# Side-chain replacements in an antibody Fv against ribosomal protein uL18

The target is large ribosomal subunit protein uL18 from Pseudothermotoga lettingae.

Target sequence: MIKKEDRKFKRIKRHLRIRKKVFGTSERPRLSVFRSEKHIYAQIIDDTKGHTLVSASTLDPDLRARIAKTYNKEAAKEVGKLVAQKALSKGISQVVFDRGGFKFHGRIRELADAAREAGLKF

Starting Fv, numbered sequentially along each chain: VH: QITLKESGPTLVKPTQTLTLTCTFSGFSLSTPGIYVSWIRQPPGKALEWLASINGKDYKFYNPSLKSRLTVTKDTSKNQVVLTMTNMDPVDTATYYCARETHNYFDYWGQGTLVTVSS VL: DIQMTQSPSSLSTSVGDRVTITCRASQDIDEVLAWYQQKPGKAPKLLIYDASKLQSGVASRFSGSGSGTDFTFTISSLQPEDVATYFCQQGYNSPVTFGQGTKLEIK

This is the structural model for those sequences.
């Protein structure tokens, strides 16, 4: 069985490999996702400036009234919906997706699907 | 029961503007996550995505062609319209409209061949 | 843009044979890949989505596998009606892009 520390290292190594090919611009910023044991995060980043344009997470007060748990698929859906709503309100409709070294399934898939359904194109 | 059908001219002269209409039934653009998309296929060549539109009027274009493309919709008629300006013989292709969900195309129209020649 | 490269470009084989077609993405797309069948003069038909999931109403002899950059499409036992061109398509990031196709013929 791979230790927890070994899994984190493998995820980081995968993410570095992804980052070689995924770059966000002002016209098409990068949607970056991350999850911990307790929380789910999404950021939209302009890599040309190193700036986060919008962010959403299960720590946001806007989500706490609507979700009971912060680490399940339903929470991931809410984060995806919220980050997309924030992006659209700022005129950001197209992004390039960065799965953060996580597999594109489970919570990460739910977040991405919800962001797309809310109108974000990637 | 889900159907899409392309209509419009089959012959266009160089520099003219192409307008194609997709008429669909069996689904609603109001459903979250549903797009209608235009894809073309030059004879013997790969498919190329052109544009997508959803019920909230979010519009997305292939960056290589964005200056030439406009997509609009009429939800009351279940229609999506593609306009492509400054047509050239290299734009000769079969043009399809398709239903898009999760960036895949699960239902396609039969396609319409558009020939661009003098 | 993510480029999709298919191999082989054409294939001629016998009824009952196993057919394998490959698709390579220019960057990691996880499992977000579809396979389409296009018969001459017809629109493409979605067969496989998410690399390995069979679309409703599609025969079980069709299958797909792979993740990351390398993907495989298989027909377990070729039937006469399977003569077509087969395309892969990535749905991971816009613009969605297609492979150039593999033309399948029967000897």
């Amino acid at each position: 069985m791979i230790k927890k520390e070994d899994r984190k290292f493998k995820r980081i190594k995968r993410h570095l490999r992804i980052r070689k090919k995924v770059f966000g611009t002002s016209e098409r910023p990068r949607l970056s996702v991350f999850r911990s044991e307790k929380h789910i995060y999404a950021q939209i980043i302009d890599d040309t400036k190193g700036h986060t344009l919008v962010s959403a997470s299960t720590l946001d007060p806007d989500l706490r009234a609507r979700i009971a748990k912060t680490y399940n698929k339903e929470a991931a859906k809410e984060v995806g919906k919220l980050v997309a709503q924030k992006a659209l309100s700022k005129g950001i409709s197209q992004v390039v997706f960065d799965r953060g070294g996580f597999k594109f399934h489970g919570r990460i898939r739910e977040l991405a699907d919800a962001a797309r359904e809310a109108g974000l194109k990637f | 029961q889900i159907t899409l059908k392309e209509s419009g001219p089959t012959l266009v002269k160089p520099t003219q503007t192409l307008t194609l209409t997709c008429t669909f039934s069996g689904f609603s653009l109001s459903t979250p996550g549903i797009y209608v998309s235009w894809i073309r296929q030059p004879p013997g060549k790969a498919l190329e995505w052109l544009a997508s539109i959803n019920g909230k009027d979010y519009k997305f274009y292939n960056p290589s062609l964005k200056s030439r493309l406009t997509v609009t919709k009429d939800t009351s008629k279940n229609q999506v319209v593609l306009t492509m300006t400054n047509m050239d013989p290299v734009d000769t292709a079969t043009y399809y409209c398709a239903r898009e969900t999760h960036n895949y195309f699960d239902y396609w129209g039969q396609g319409t061949l558009v020939t661009v020649s003098s | 843009d993510i480029q999709m490269t298919q191999s082989p470009s054409s294939l001629s084989t016998s009824v009952g044979d196993r057919v394998t077609i490959t698709c390579r993405a220019s960057q990691d797309i996880d499992e977000v890949l579809a396979w389409y069948q296009q018969k001459p003069g017809k629109a493409p038909k979605l067969l496989i989505y998410d690399a390995s999931k069979l679309q409703s109403g599609v025969a079980s002899r069709f299958s797909g596998s792979g993740s990351g950059t390398d993907f495989t499409f298989t027909i377990s036992s070729l039937q006469p009606e399977d003569v077509a061109t087969y395309f892969c398509q990535q749905g991971y990031n816009s613009p969605v892009t297609f492979g150039q196709g593999t033309k399948l013929e029967i000897k």

Every structure and binding outcome here comes from computation, not from experiment.

## Round 1: VH F60D

VH F60, in CDR-H2, rests against target S93, Q94 and K121. With aspartate there, the design ranks lower, so the starting Fv remains the parent sequence, the best design so far. The variant has no reliable modelled pose, but a short, charged side chain probably cannot cover the surface the ring does.

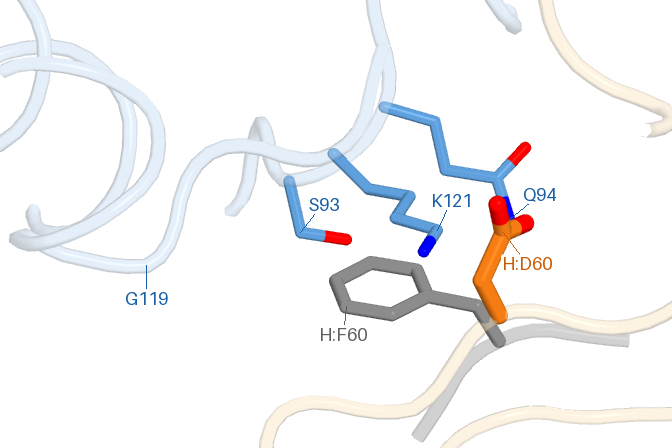
VH F60D overlaid on the parent pose near target S93, Q94 and K121, with the old side chain gray, the new one orange and target residues blue. The close-ups each come from a single predicted structure, whose polar contacts are dashed; some don't hold up in repeat predictions, and the text doesn't count them.

## Round 2: VL S94F

In CDR-L3, VL S94 touches target F122 and hydrogen-bonds through its backbone to target R28. Computed binding goes down with phenylalanine, and serine stays. The new contacts are uncertain, though the ring may be too large for this spot.

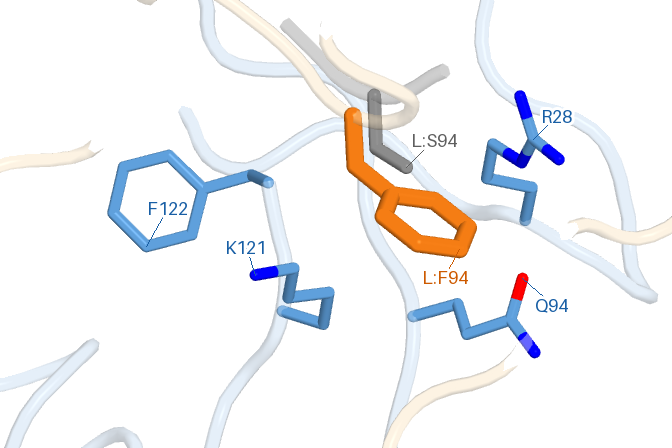
VL S94F beside target R28 and F122.

## Round 3: VH N103S/VL S94E

VH N103, in CDR-H3, hydrogen-bonds to target K121 and the backbone of F122, while VL S94 meets target R28 and F122. The double replacement is expected to hurt and is dropped. No clear binding arrangement emerges. Serine may fall short of the asparagine's partners, or glutamate may crowd its site.

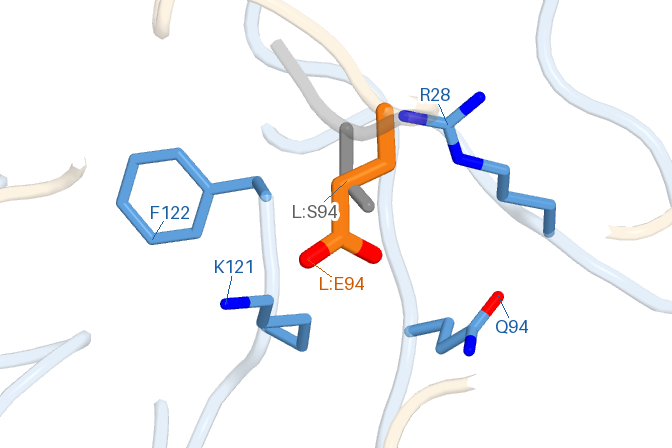
VL S94E overlaid on the parent pose, with target R28, K121 and F122.

## Round 4: VH F60I/VL V32E

VH F60 covers target S93, Q94 and K121, and VL V32, in CDR-L1, leans on target F104. This pair ranks lower than the parent sequence. Its placement is unresolved, and either losing the ring or putting a charge beside a hydrophobic target residue could be responsible.

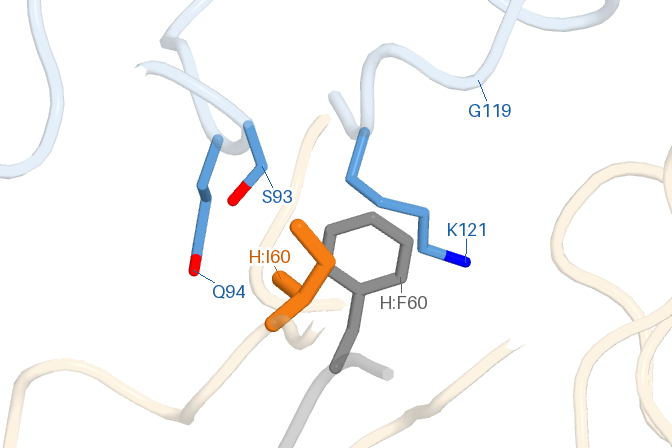
VH F60I next to target S93, Q94 and K121.

## Round 5: VL P95F

VL P95, in CDR-L3, only grazes target R28. Phenylalanine here is expected to hurt, so proline is retained. The variant has no dependable pose, and so faint a contact does not explain the result. Proline may matter because it restricts the loop's shape.

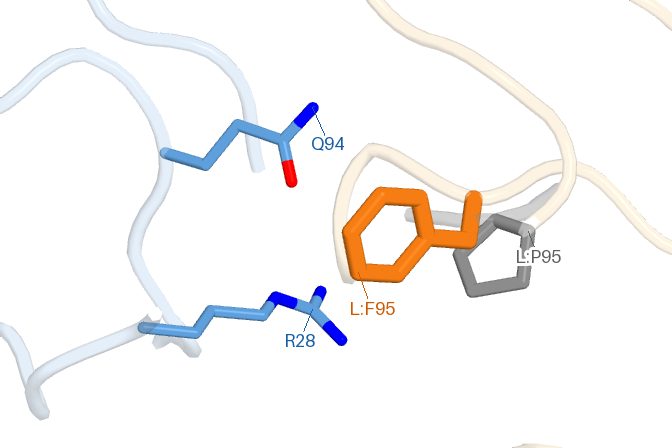
VL P95F superimposed on the parent pose near target R28 and Q94.

## Round 6: VH Y58I/VL D30Y

VH Y58, in CDR-H2, lies against target L88 and G119. VL D30, in CDR-L1, forms salt bridges with target R99 and K103 and a hydrogen bond to the F104 backbone. Replacing both sends computed binding down, and neither change is kept. The complex cannot be modelled with confidence; lost aromatic packing and lost charge pairing are both plausible causes.

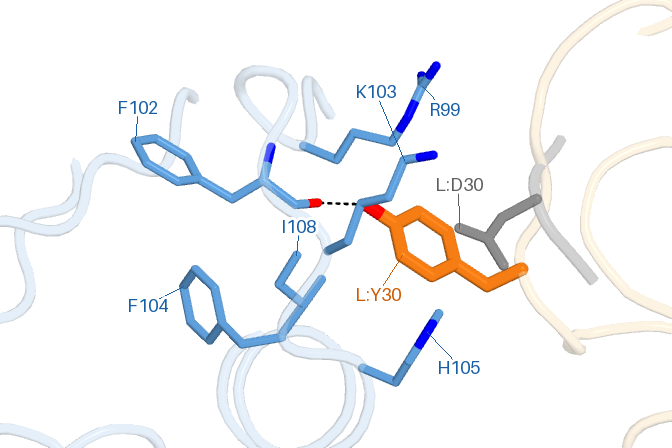
VL D30Y among target R99, K103 and F104.

## Round 7: VH Y58T/VL D30E

Threonine now replaces the tyrosine on target L88 and G119, and glutamate replaces the aspartate at target R99, K103 and F104. The variant ranks lower and is set aside. Its contacts are unclear. Keeping the negative charge is not enough in this pair, perhaps because glutamate is too long or threonine too small.

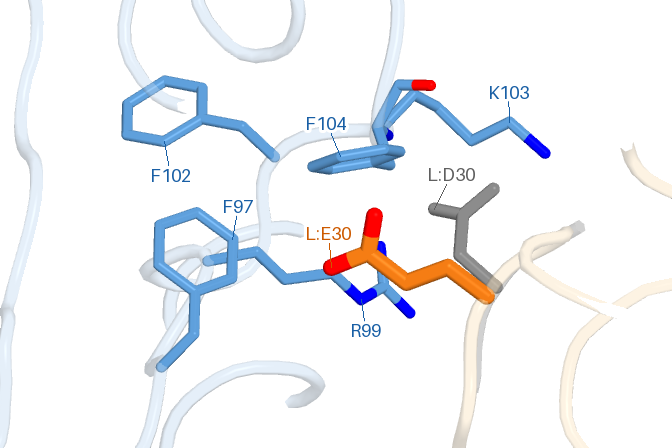
VL D30E laid onto the parent pose, with target R99, K103 and F104.

## Round 8: VH T101Y

VH T101, in CDR-H3, has no consistent contact with the target. With tyrosine, computed binding goes up, and VH T101Y joins the parent sequence. The new ring only brushes E117, on a target helix, but neighbouring VH H102 gains a hydrogen bond to that glutamate. The benefit may be partly indirect, with the larger side chain settling the loop against the helix.

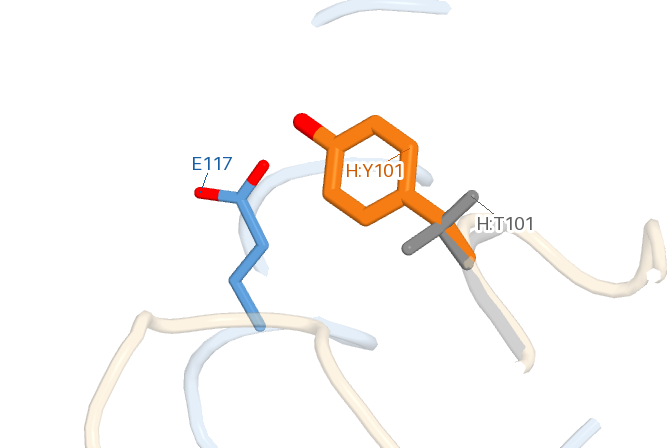
VH T101Y near target E117.

## Round 9: VH Y58R

Arginine takes the place of VH Y58, which sits on target L88 and G119. The design ranks far lower, and tyrosine stays. No trustworthy pose is available, but a flexible, charged side chain is probably a poor substitute for a ring beside leucine.

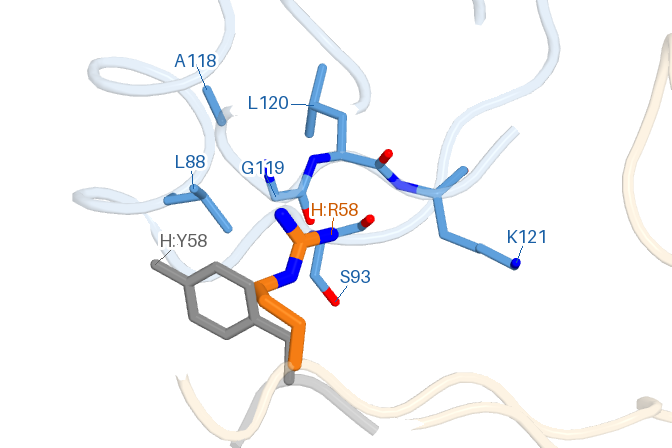
VH Y58R overlaid on the parent pose near target L88, G119 and K121.

## Round 10: VL Y92L

VL Y92, in CDR-L3, contacts target F97 and R99 and hydrogen-bonds to the R99 backbone, while its own backbone bonds to target R116. Leucine is expected to help and is carried forward. It keeps the F97 contact and the R116 bond, gives up R99 and reaches target F104. A nonpolar side chain seems to suit these phenylalanines well enough to outweigh a lost hydrogen bond.

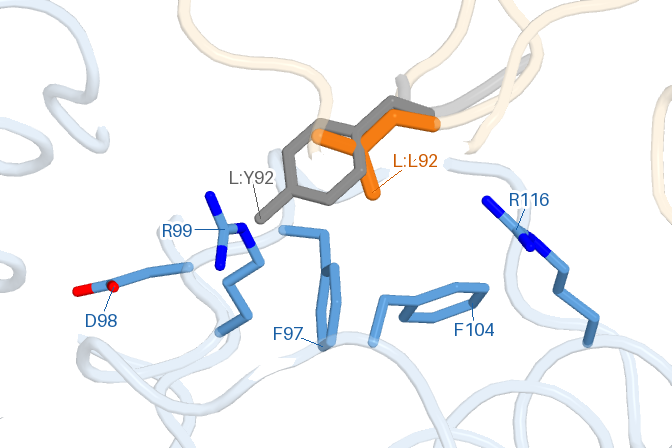
VL Y92L with target F97, R99, F104 and R116.

## Round 11: VH N103D

In the current parent sequence, VH N103 hydrogen-bonds to the backbone of target F122. Computed binding goes down sharply with aspartate, which is discarded. The variant's position on the target is uncertain. Aspartate matches asparagine in size but adds a charge and cannot donate a hydrogen bond, which suggests that the neutral amide matters.

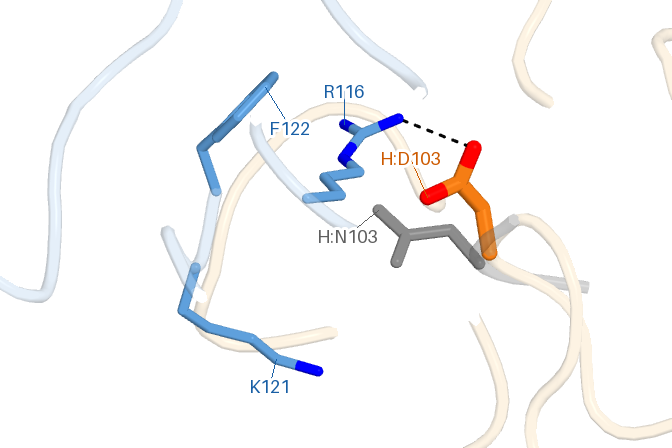
VH N103D beside target R116, K121 and F122.

## Round 12: VH N103E

The same asparagine, with its bond to target F122, becomes glutamate. This ranks far lower than the parent sequence, and no settled pose results. Extra reach does not rescue an acid here, even with target R116 and K121 nearby, again pointing to a need for the amide.

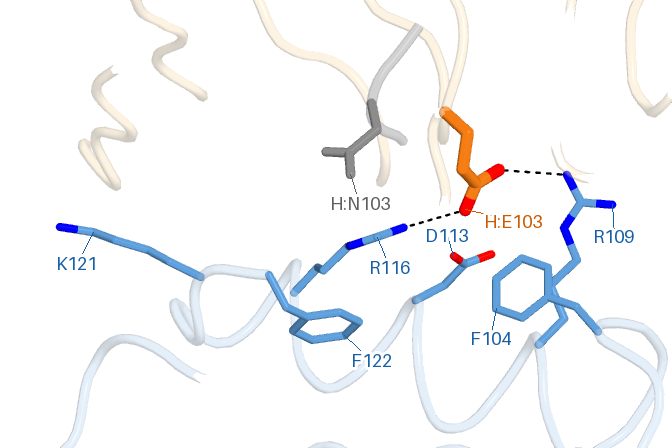
VH N103E with target D113, R116, K121 and F122.

## Round 13: VL N93I

VL N93, in CDR-L3, lies along target strand residues V96 and F97 and hydrogen-bonds to the F97 backbone. Isoleucine is expected to hurt badly and is not kept. Its contacts cannot be assigned. Although the neighbouring side chains are hydrophobic, the strand's backbone probably needs a polar partner.

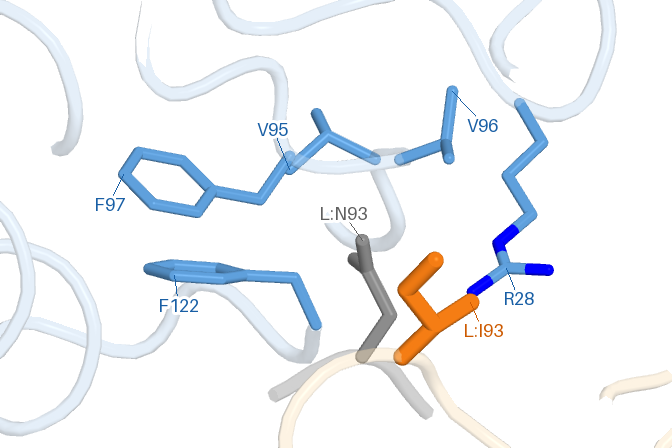
VL N93I superimposed on the parent pose beside target V96 and F97.

## Round 14: VL Q27F/L92Q

VL Q27, in CDR-L1, touches target K21, and VL L92 sits against target F97 and F104. Together the replacements rank lower, leaving the parent sequence unchanged.

VL F27 contacts target K21 and V22, VL Q92 retains target F97 and the backbone bond to R116, and VH N103 gains packing against target R116. However, VL positions 30, 32 and 92 all lose contact with target F104. Polar glutamine may loosen that hydrophobic cluster, though its effect cannot be separated from that of VL Q27F.

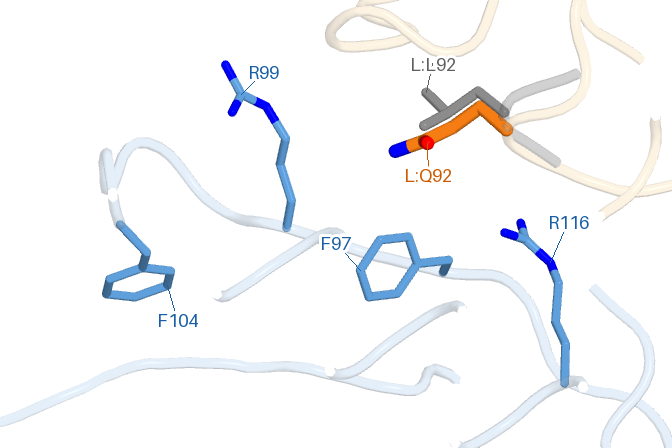
VL L92Q near target F97, F104 and R116.

## Round 15: VH Y101N

Asparagine replaces VH Y101, which lightly touches target E117. Computed binding goes down, so tyrosine remains. Like the earlier threonine, asparagine makes no lasting target contact, supporting the idea that this position benefits from a large ring.

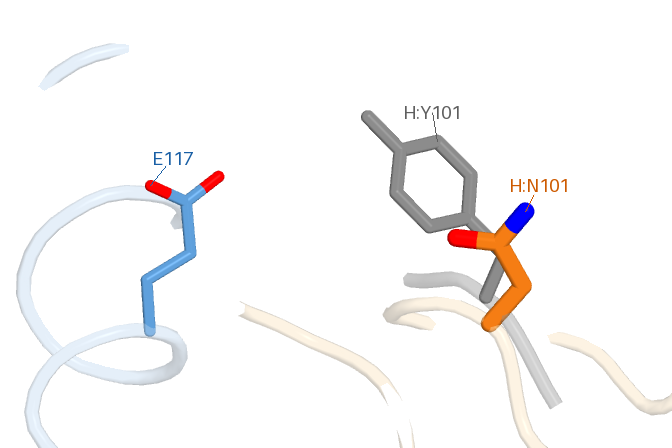
VH Y101N near target E117.

## Round 16: VL D30Y

VL D30 now pairs with target R99, touches target F104 and hydrogen-bonds to its backbone. Tyrosine, this time on its own, ranks far lower and is dropped. The model offers no firm pose, but exchanging a compact acid for a bulky neutral ring would remove the salt bridge and may crowd the loop.

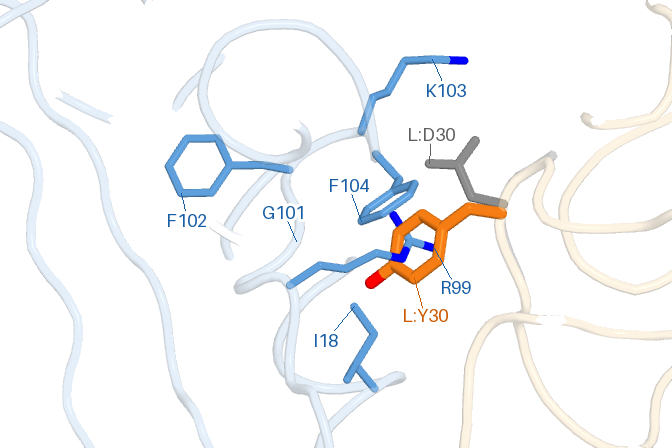
VL D30Y laid onto the parent pose among target R99, K103 and F104.

## Round 17: VH P32G/VL V32W

VH P32, in CDR-H1, skims target E117, and VL V32 rests on target F104. The pair ranks higher and enters the parent sequence.

VL W32 spreads across target F97 and helix residues I108, R109 and A112. VH G32 still hardly meets target E117, but VH G33 gains a backbone-to-backbone hydrogen bond with it. VH Y101 now packs against that glutamate, and VH Y35 against target K121. In exchange, VH Y58 leaves target G119, VL Q27 leaves target K21, and VL D30 loses its bond to the target F104 backbone.

Tryptophan plausibly fills a surface that valine cannot reach, while glycine may let CDR-H1 approach the helix. Neither is tested alone, so the credit belongs to the pair.

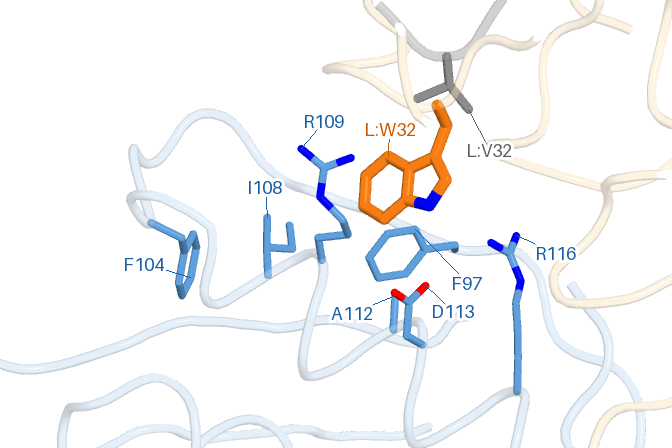
VL V32W with target F97, F104, I108, R109 and A112.

## The design with VH P32G/T101Y and VL V32W/Y92L

The round 17 design is the best overall. It ranks far higher than the starting Fv, and its interface is predicted with confidence.

Final sequence: VH: QITLKESGPTLVKPTQTLTLTCTFSGFSLSTGGIYVSWIRQPPGKALEWLASINGKDYKFYNPSLKSRLTVTKDTSKNQVVLTMTNMDPVDTATYYCAREYHNYFDYWGQGTLVTVSS VL: DIQMTQSPSSLSTSVGDRVTITCRASQDIDEWLAWYQQKPGKAPKLLIYDASKLQSGVASRFSGSGSGTDFTFTISSLQPEDVATYFCQQGLNSPVTFGQGTKLEIK

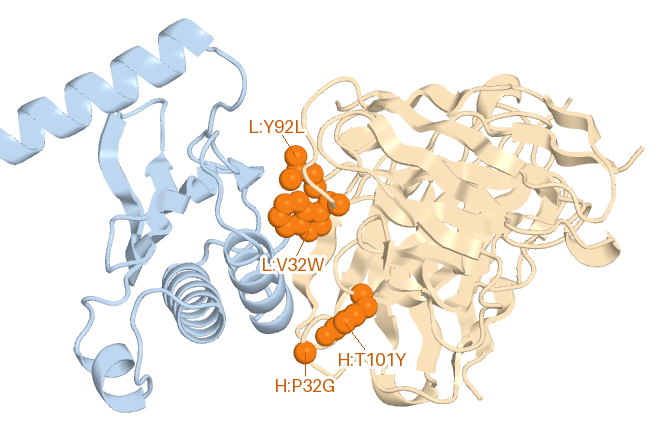
The whole final complex, with the target pale blue, the binder pale orange and the side chains that differ from the start as orange spheres.

## What this target wants from a binder

The predictions favor hydrophobic packing around target F97 and the nearby helix: leucine at VL 92, and tryptophan at VL 32 in combination with glycine at VH 32. They also favor aromatic rings at VH 58 against target L88, at VH 60 over target S93, Q94 and K121, and at VH 101 beside target E117.

The preferred polar contacts include the amides of VH N103 and VL N93, which bond to the target backbone at F122 and F97 respectively. Acids meet the target's basic residues in the final model: VL D28 and D30 at R99, VL E31 and D50 at R109, and VH E100 at K121. Of these acids, only VL D30 is tested.

The largest predicted losses, and so the changes most worth avoiding, come from an acid at VH 103, arginine at VH 58, isoleucine at VL 93 and tyrosine at VL 30. The predictions also favor keeping compact VL S94 and P95 over placing phenylalanine at either position.